Fitting a nanobody to a Streptomyces acyl carrier protein

The chemical problem at this site is that greasy and charged groups lie side by side. The target, an acyl carrier protein from an unclassified Streptomyces, presents a helix bearing valine, tyrosine, serine, histidine and lysine, flanked by loops that mix hydrophobic and acidic residues. A binder has to cover the nonpolar surface while compensating any polar group it strips of water. All structures and binding effects here are computed rather than measured, and may be mistaken.

Target sequence: MNDPGGFDPSALEVDEVKVNVYSAIHTVCDVRVELTESIRFEEDLQTDESVKRKVLREVGERLNISFNDSQEKDVRTVGDMVEAAKALQGR

Starting nanobody: QVQLQESGGGLVQPGGSLRLSCAASGSISNALFVGWYRQAPGKQREPVAISAGPDDPNYAEPVKGRFTISRDNAQNKVYLQMNSLKPEDTAVYYCWLQFGLDEPDSWGQGTQVTVSS

Computed backbone of the complex, before any changes:
Amino acid sequence: MNDPGGFDPSALEVDEVKVNVYSAIHTVCDVRVELTESIRFEEDLQTDESVKRKVLREVGERLNISFNDSQEKDVRTVGDMVEAAKALQGR
Amino acid sequence: QVQLQESGGGLVQPGGSLRLSCAASGSISNALFVGWYRQAPGKQREPVAISAGPDDPNYAEPVKGRFTISRDNAQNKVYLQMNSLKPEDTAVYYCWLQFGLDEPDSWGQGTQVTVSS
Repeated sequence: MNDPGGFDPSALEVDEVKVNVYSAIHTVCDVRVELTESIRFEEDLQTDESVKRKVLREVGERLNISFNDSQEKDVRTVGDMVEAAKALQGR
Repeated sequence: QVQLQESGGGLVQPGGSLRLSCAASGSISNALFVGWYRQAPGKQREPVAISAGPDDPNYAEPVKGRFTISRDNAQNKVYLQMNSLKPEDTAVYYCWLQFGLDEPDSWGQGTQVTVSS
């Protein structure tokens, strides 16, 4: 009965990058709304650049990627972050 | 940790349909994952349908086009509509959810589905 359970990222072809981005946002932010790709960090999650940077670091740690300053500046929505992460992981 | 209880299982003939329900003891609106797993006799438990966030659900290949997962956040319920049932769908079906990748998951007690002539 002590099976850790938990999600197997390879199960059923779930989008691993998107899931890790959403999970990182839940870890760093006080999420009060359903997350969609159109959600804006500043306007909808009421985060500042410092908090967004923490989310980017969390995503980088989970996916073993590193965002640069240009990518951080260009990320405005959750969807932007997913796309940036996929571009880095796709190498 | 949210408590989960399945219902709606039973005996059905091949080609028939069943709708499984899963009642949660608390809010599931913030659950990152909801899903259904199944375990046939002598086999390992396997995922059947997973809804990950707002995306379209993902299904195991043997059930694609026949099974549909959905959820009702207002009533804290998860459903599995099972159509065109086959004998190989016979298993105990488990409701499952996880609020985030770093959170422990929750499992229901399971409901038996038996597809037999």

Numbering runs sequentially along each chain and follows no antibody scheme. In the starting model, the binder's CDR1 lays L32 against target Y22 and S23, and F33 against target F7 and V19. CDR2 reaches target L12 through I50 and N58, and pairs D55 with target K18. CDR3 meets both the helix and the loop around target F7. Each candidate is built on the baseline, the best design so far, and compared with it.

The first candidate tries A52G with W96Y, and binding drops, per the model. In the baseline, A52 of CDR2 only grazes target V14 and V19, while W96 of CDR3 rests on target F7. The variant cannot be placed reliably. A smaller ring may cover F7 less well, or glycine may loosen CDR2, but the two effects cannot be separated.

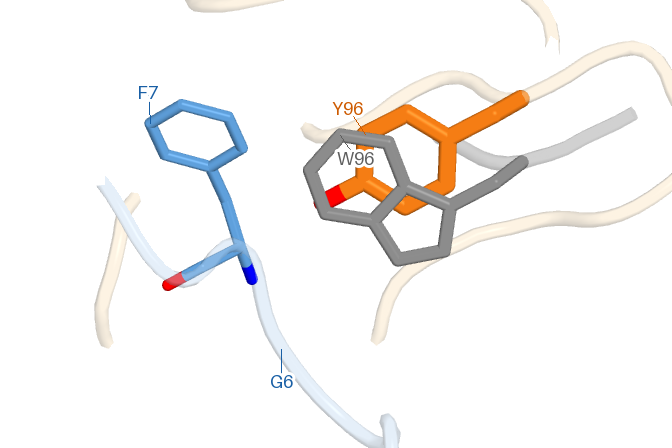
Binder W96Y beside target G6 and F7, with the old side chain gray, the new one orange and the target's residues blue. Each close-up shows one of several predicted models, with close polar atoms joined by dashes; some don't hold up in repeat predictions, and the text doesn't count them.

For N30F, predicted binding stays about where it was. This CDR1 asparagine brushes target H26 and V31. The phenylalanine lies against target R32 and V33, and its backbone hydrogen-bonds to H26. The added contact brings no clear benefit, perhaps because the ring stays partly exposed, and the baseline keeps N30.

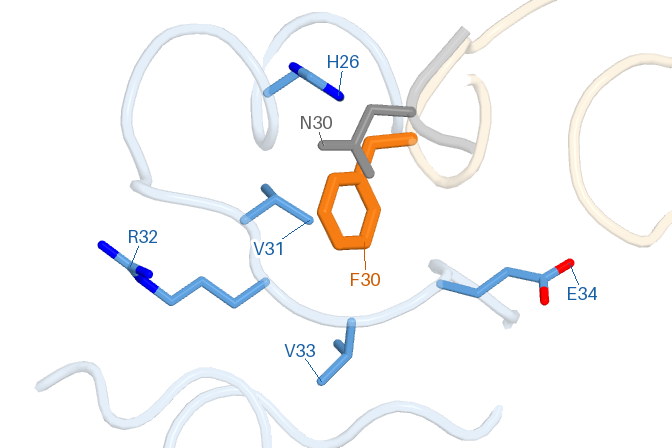
Binder N30F with target H26 and V31 through E34.

When L32N is introduced, the modelled complex is weaker. Leucine sits against target Y22 and S23, whereas the asparagine variant has no dependable pose. The two side chains are similar in size, so I suspect polarity: an amide is costly to dehydrate and makes a poor substitute for hydrocarbon beside a tyrosine ring.

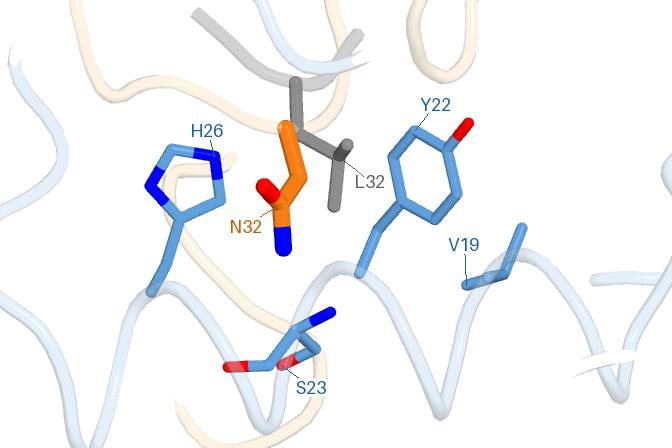
Binder L32N with target V19, Y22, S23 and H26.

The model says L32H with F33Y weakens the interface. Both mutations add polar atoms where CDR1 covers target Y22, S23, F7 and V19, and no trustworthy arrangement emerges to show new contacts. The result agrees with a preference for nonpolar surface at binder position 32, although the new hydroxyl at 33 could also be responsible.

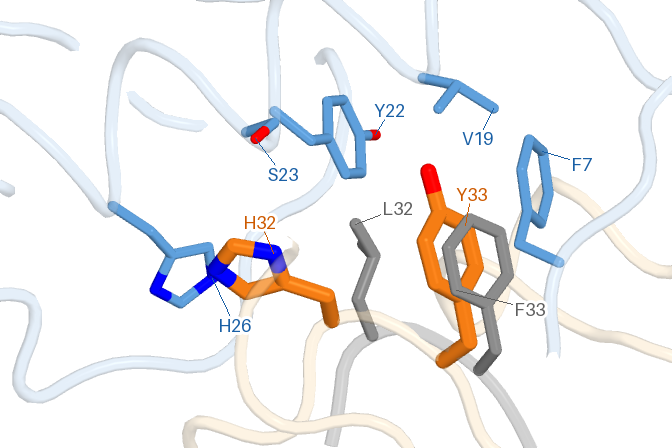
Binder L32H and F33Y with target F7, V19, Y22, S23 and H26.

The P54L and D102H variant's engagement with the target likely fades. P54 in CDR2 nestles against target Y22, L35 and T36, and D102 in CDR3 forms a salt bridge with target R62. The variant's placement is uncertain, so I can only infer that leucine crowds its neighbours or that the missing carboxylate is costly.

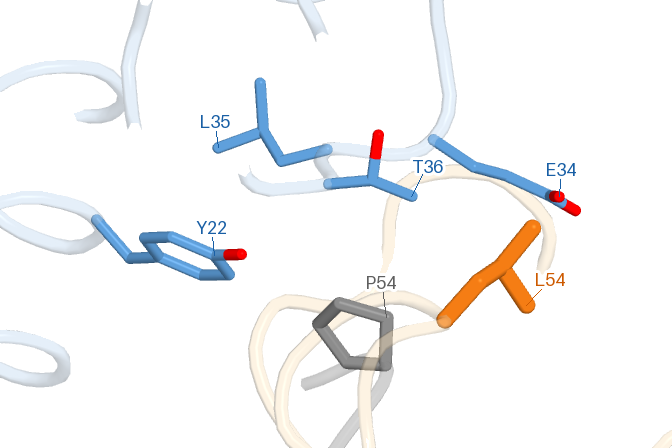
Binder P54L with target Y22, E34, L35 and T36.

With D55R and D105S in place, the binder is predicted to underperform the baseline. D55 pairs with target K18, and D105 in CDR3 hydrogen-bonds to the backbone of target G6. The model settles on no convincing pose. Arginine facing lysine would turn attraction into repulsion, a plausible cause, though the serine may contribute. The starting design remains the baseline.

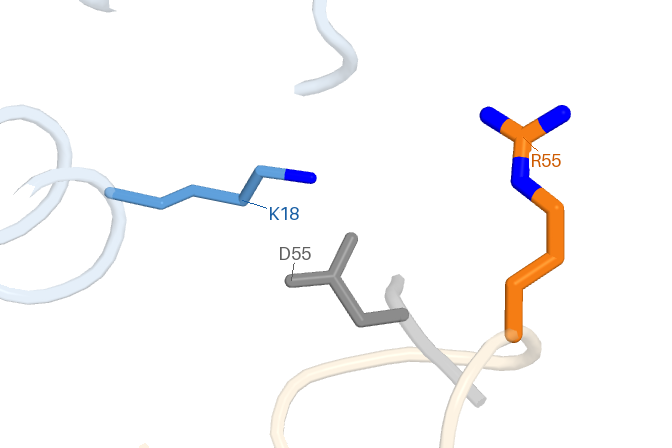
Binder D55R near target K18, with the variant laid onto the earlier design's pose.

Trying P54G alone, binding rises sharply, per the model. The proline's packing against target Y22, L35 and T36 gives way to a hydrogen bond between the backbones of binder G54 and target L35. Proline has no amide hydrogen and restricts the chain, while glycine supplies one and takes little room, which probably lets CDR2 settle closer. Binder D55 now also hydrogen-bonds to target Y22 and leans on T36, and binder N30 bonds to the backbone of target V31. Binder L32 loses its contact with target S23. P54G enters the baseline.

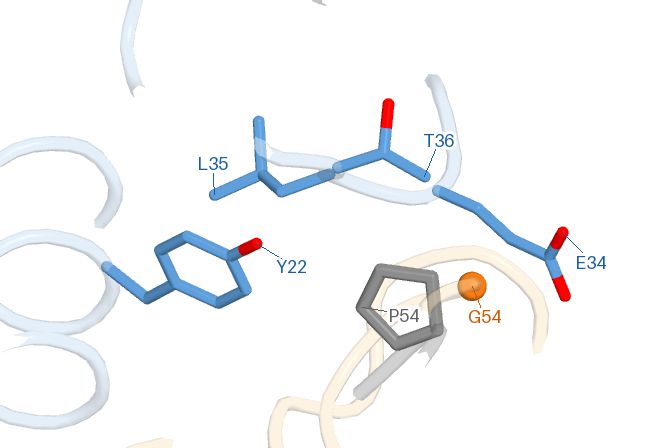
Binder P54G with target Y22, E34, L35 and T36.

For D55Q with F99Y, computed binding goes down. Despite lying near the like charge of target E37, D55 bonds to that residue's backbone and engages K18, Y22 and T36. The neutral glutamine instead lies against target V14 and D15, bonding to the latter's backbone, and the link between binder G54 and target L35 disappears. In CDR3, position 99 goes from skimming target H26 to making a backbone hydrogen bond with it. My reading is that aspartate holds CDR2 in register, although this pair does not isolate it.

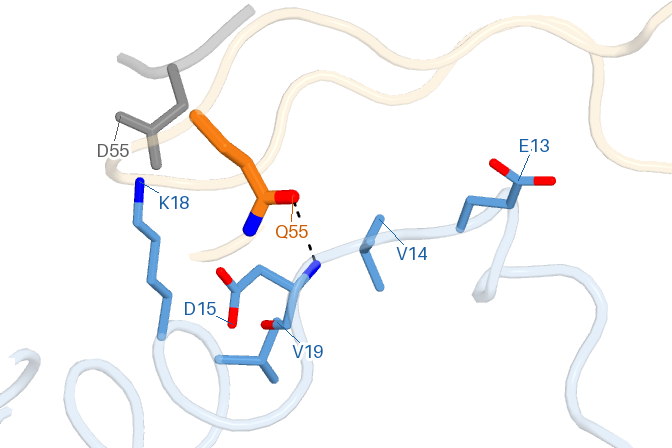
Binder D55Q with target E13, V14, D15, K18 and V19, the old binder laid onto the new pose.

When G100D is introduced, the predicted complex is tighter. This CDR3 glycine has no lasting contact with the target. Aspartate reaches the helix, hydrogen-bonding to target S23 and resting against S23 and H26, while binder L101 lets go of target N20. A short carboxylate is a good acceptor for a serine hydroxyl, which probably accounts for the gain. G100D is carried forward.

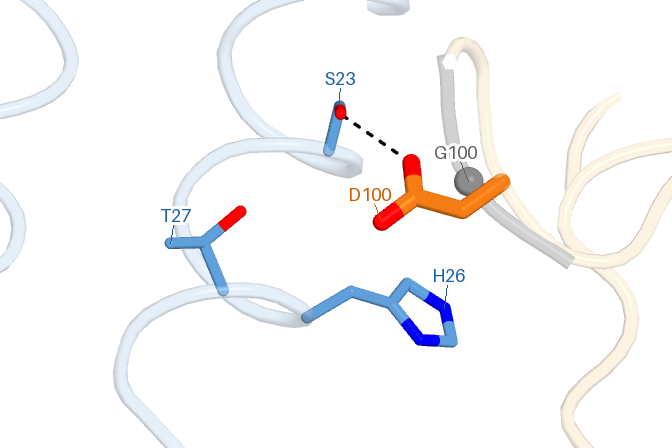
Binder G100D with target S23, H26 and T27.

The model says Q98R with F99Y strengthens the interface. In the current baseline, Q98 of CDR3 hydrogen-bonds to the backbone of target G5. Arginine instead lies against target F7, and its long chain and flat cationic tip generally suit an aromatic ring. Y99, like the phenylalanine, hardly reaches target H26, and binder N30 and D100 lose contact with that histidine. The contacts do not establish which mutation helps, and both join the baseline.

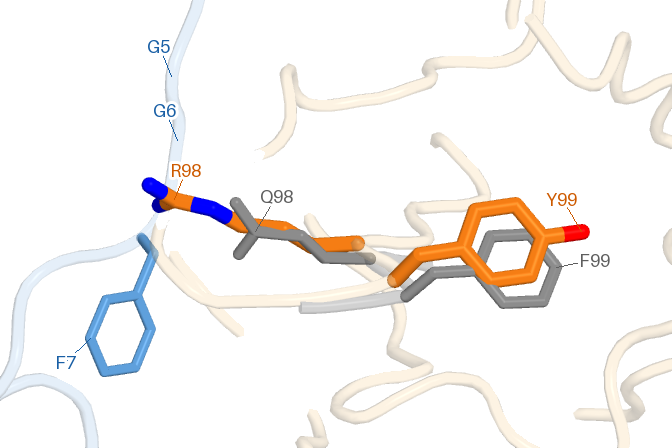
Binder Q98R and F99Y with target G5, G6 and F7.

The R98Y and D105Q variant's engagement likely fades a great deal. Tyrosine meets target F7 just as arginine does, and binder position 105 remains at the fringe of the loop around target G6. Target V14 exchanges binder I50 for F33. These modest shifts do not explain so large a loss.

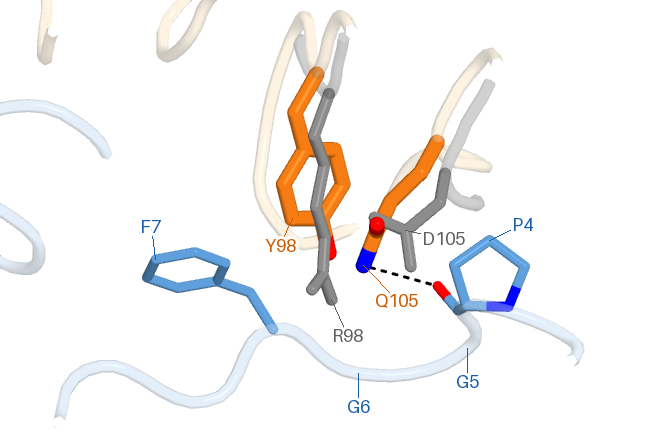
Binder D105Q and R98Y with target P4, G5, G6 and F7.

With N30L and L32F in place, the binder is expected to fall far short of the baseline. Position 30 stays in glancing contact with target H26 and V31. Where L32 touches target Y22, phenylalanine spreads across V19, Y22 and H26, and binder N58 loses its hydrogen bond to the backbone of target L12. The larger ring may prop the binder out of position even as it touches more of the helix, though N30L could share the blame.

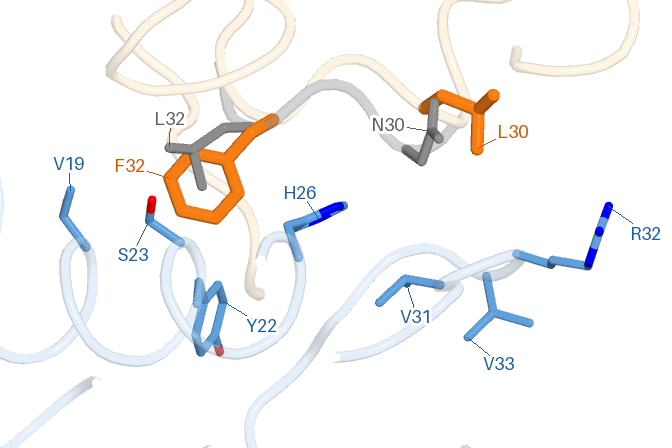
Binder L32F and N30L with target V19, Y22, S23, H26 and V31 through V33.

Trying G54Y with D100Y, binding drops steeply, per the model. These mutations put large rings where G54 bonds to the backbone of target L35 and D100 bonds to target S23. No credible pose results. Crowding at 54 would fit the earlier proline and leucine results, but losing the carboxylate at 100 may matter as much.

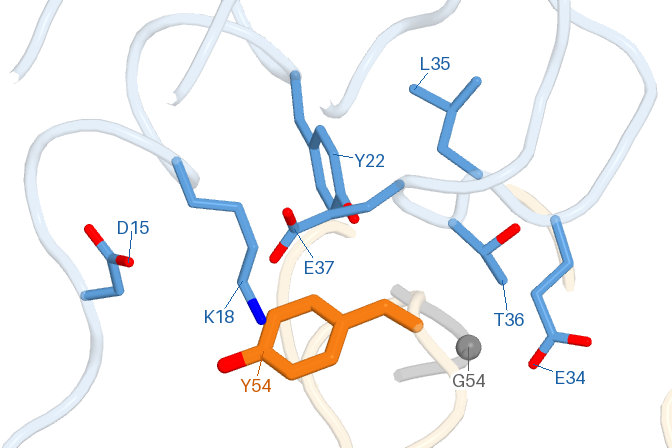
Binder G54Y, laid onto the earlier design's pose, with target D15, K18, Y22 and E34 through E37.

For Y59S with R98P, predicted binding goes down a long way. Y59 in CDR2 makes only light contact with target L12, while R98 covers target F7. The model cannot position this variant with confidence. Proline may distort the base of CDR3, and removing the tyrosine may disturb the nanobody's own packing.

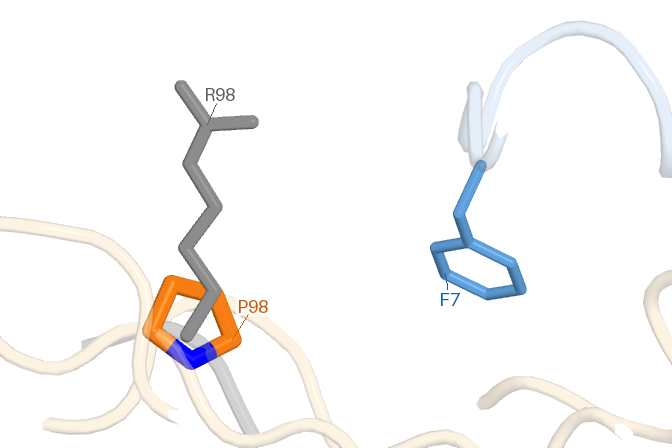
Binder R98P beside target F7.

When I50W and R98W are introduced, the modelled complex is much weaker. I50 in CDR2 spans target L12 and V14, whereas tryptophan keeps only L12. W98 still meets target F7. Some contacts appear around target Y22 and E34, but binder D55 loses its hold on target T36 and the E37 backbone, and binder N58 its bond to target L12. The extra bulk seems to displace CDR2, and neither mutation is kept.

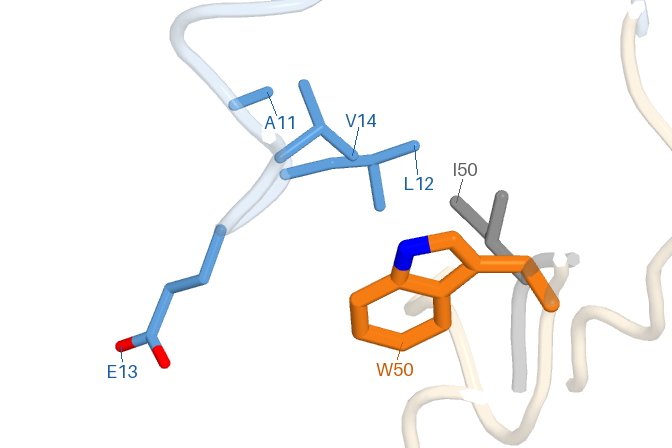
Binder I50W with target A11, L12, E13 and V14.

The model says S29K with P57I strengthens the interface. Like the serine, K29 in CDR1 only skirts the target loop around R32 and E34, and position 57 in CDR2 has no steady contact before or after. The changes lie elsewhere. Binder N30 regains its backbone bond to target H26 and its contact with V31, and binder D56 bonds to the backbone of target D15. Meanwhile binder I50 leaves target V14, N58 loses its bond to target L12, and R98 comes off target F7. Lysine may be drawn toward the acidic loop, and removing proline may free its neighbour D56, but neither idea is tested alone. Both mutations are kept.

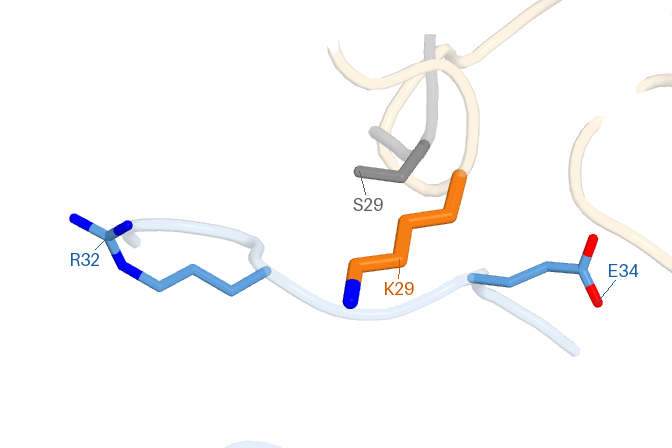
Binder S29K with target R32 and E34.

The best design overall combines S29K, P54G, P57I, Q98R, F99Y and G100D. It is predicted to bind far better than the starting nanobody, and its interface is modelled with confidence.

Final sequence: QVQLQESGGGLVQPGGSLRLSCAASGSIKNALFVGWYRQAPGKQREPVAISAGGDDINYAEPVKGRFTISRDNAQNKVYLQMNSLKPEDTAVYYCWLRYDLDEPDSWGQGTQVTVSS

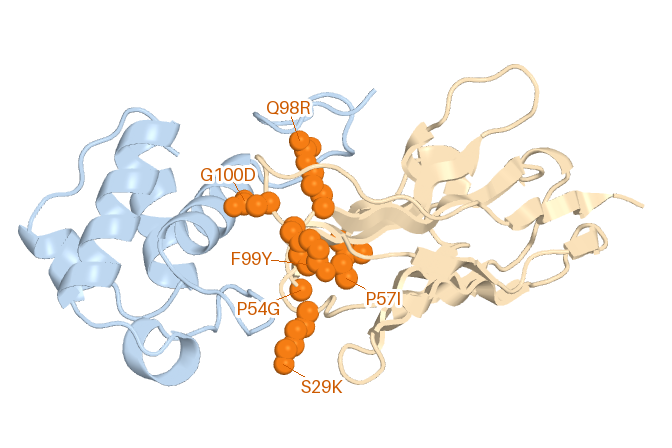
The whole final complex, with the target pale blue, the binder pale orange and the side chains that differ from the start as orange spheres.

The predictions favor a close backbone approach by CDR2, with glycine at binder position 54 to pair with target L35 and aspartate at 55 to engage target K18, Y22 and T36. They also favor aspartate at binder position 100, facing target S23 and H26. Positions 54 and 100 carry the clearest evidence, since each improves predicted binding through a single mutation. Around these polar anchors, the favored binder keeps its original hydrophobic side chains: L32 on target Y22, F33 and L101 on target V19, and P47 and I50 on target L12. Framework R71 and N73 complement target E34. Binder K29 with I57, and R98 with Y99, are supported only as pairs.

The predictions disfavor a polar replacement for binder L32. With less certainty, because the mutations come in pairs, they also disfavor removing the charge at 55, putting proline at 98, and adding large rings at 32, 50, 54, 98 or 100. In these models the target rewards a close fit and well-placed short polar groups more than added bulk.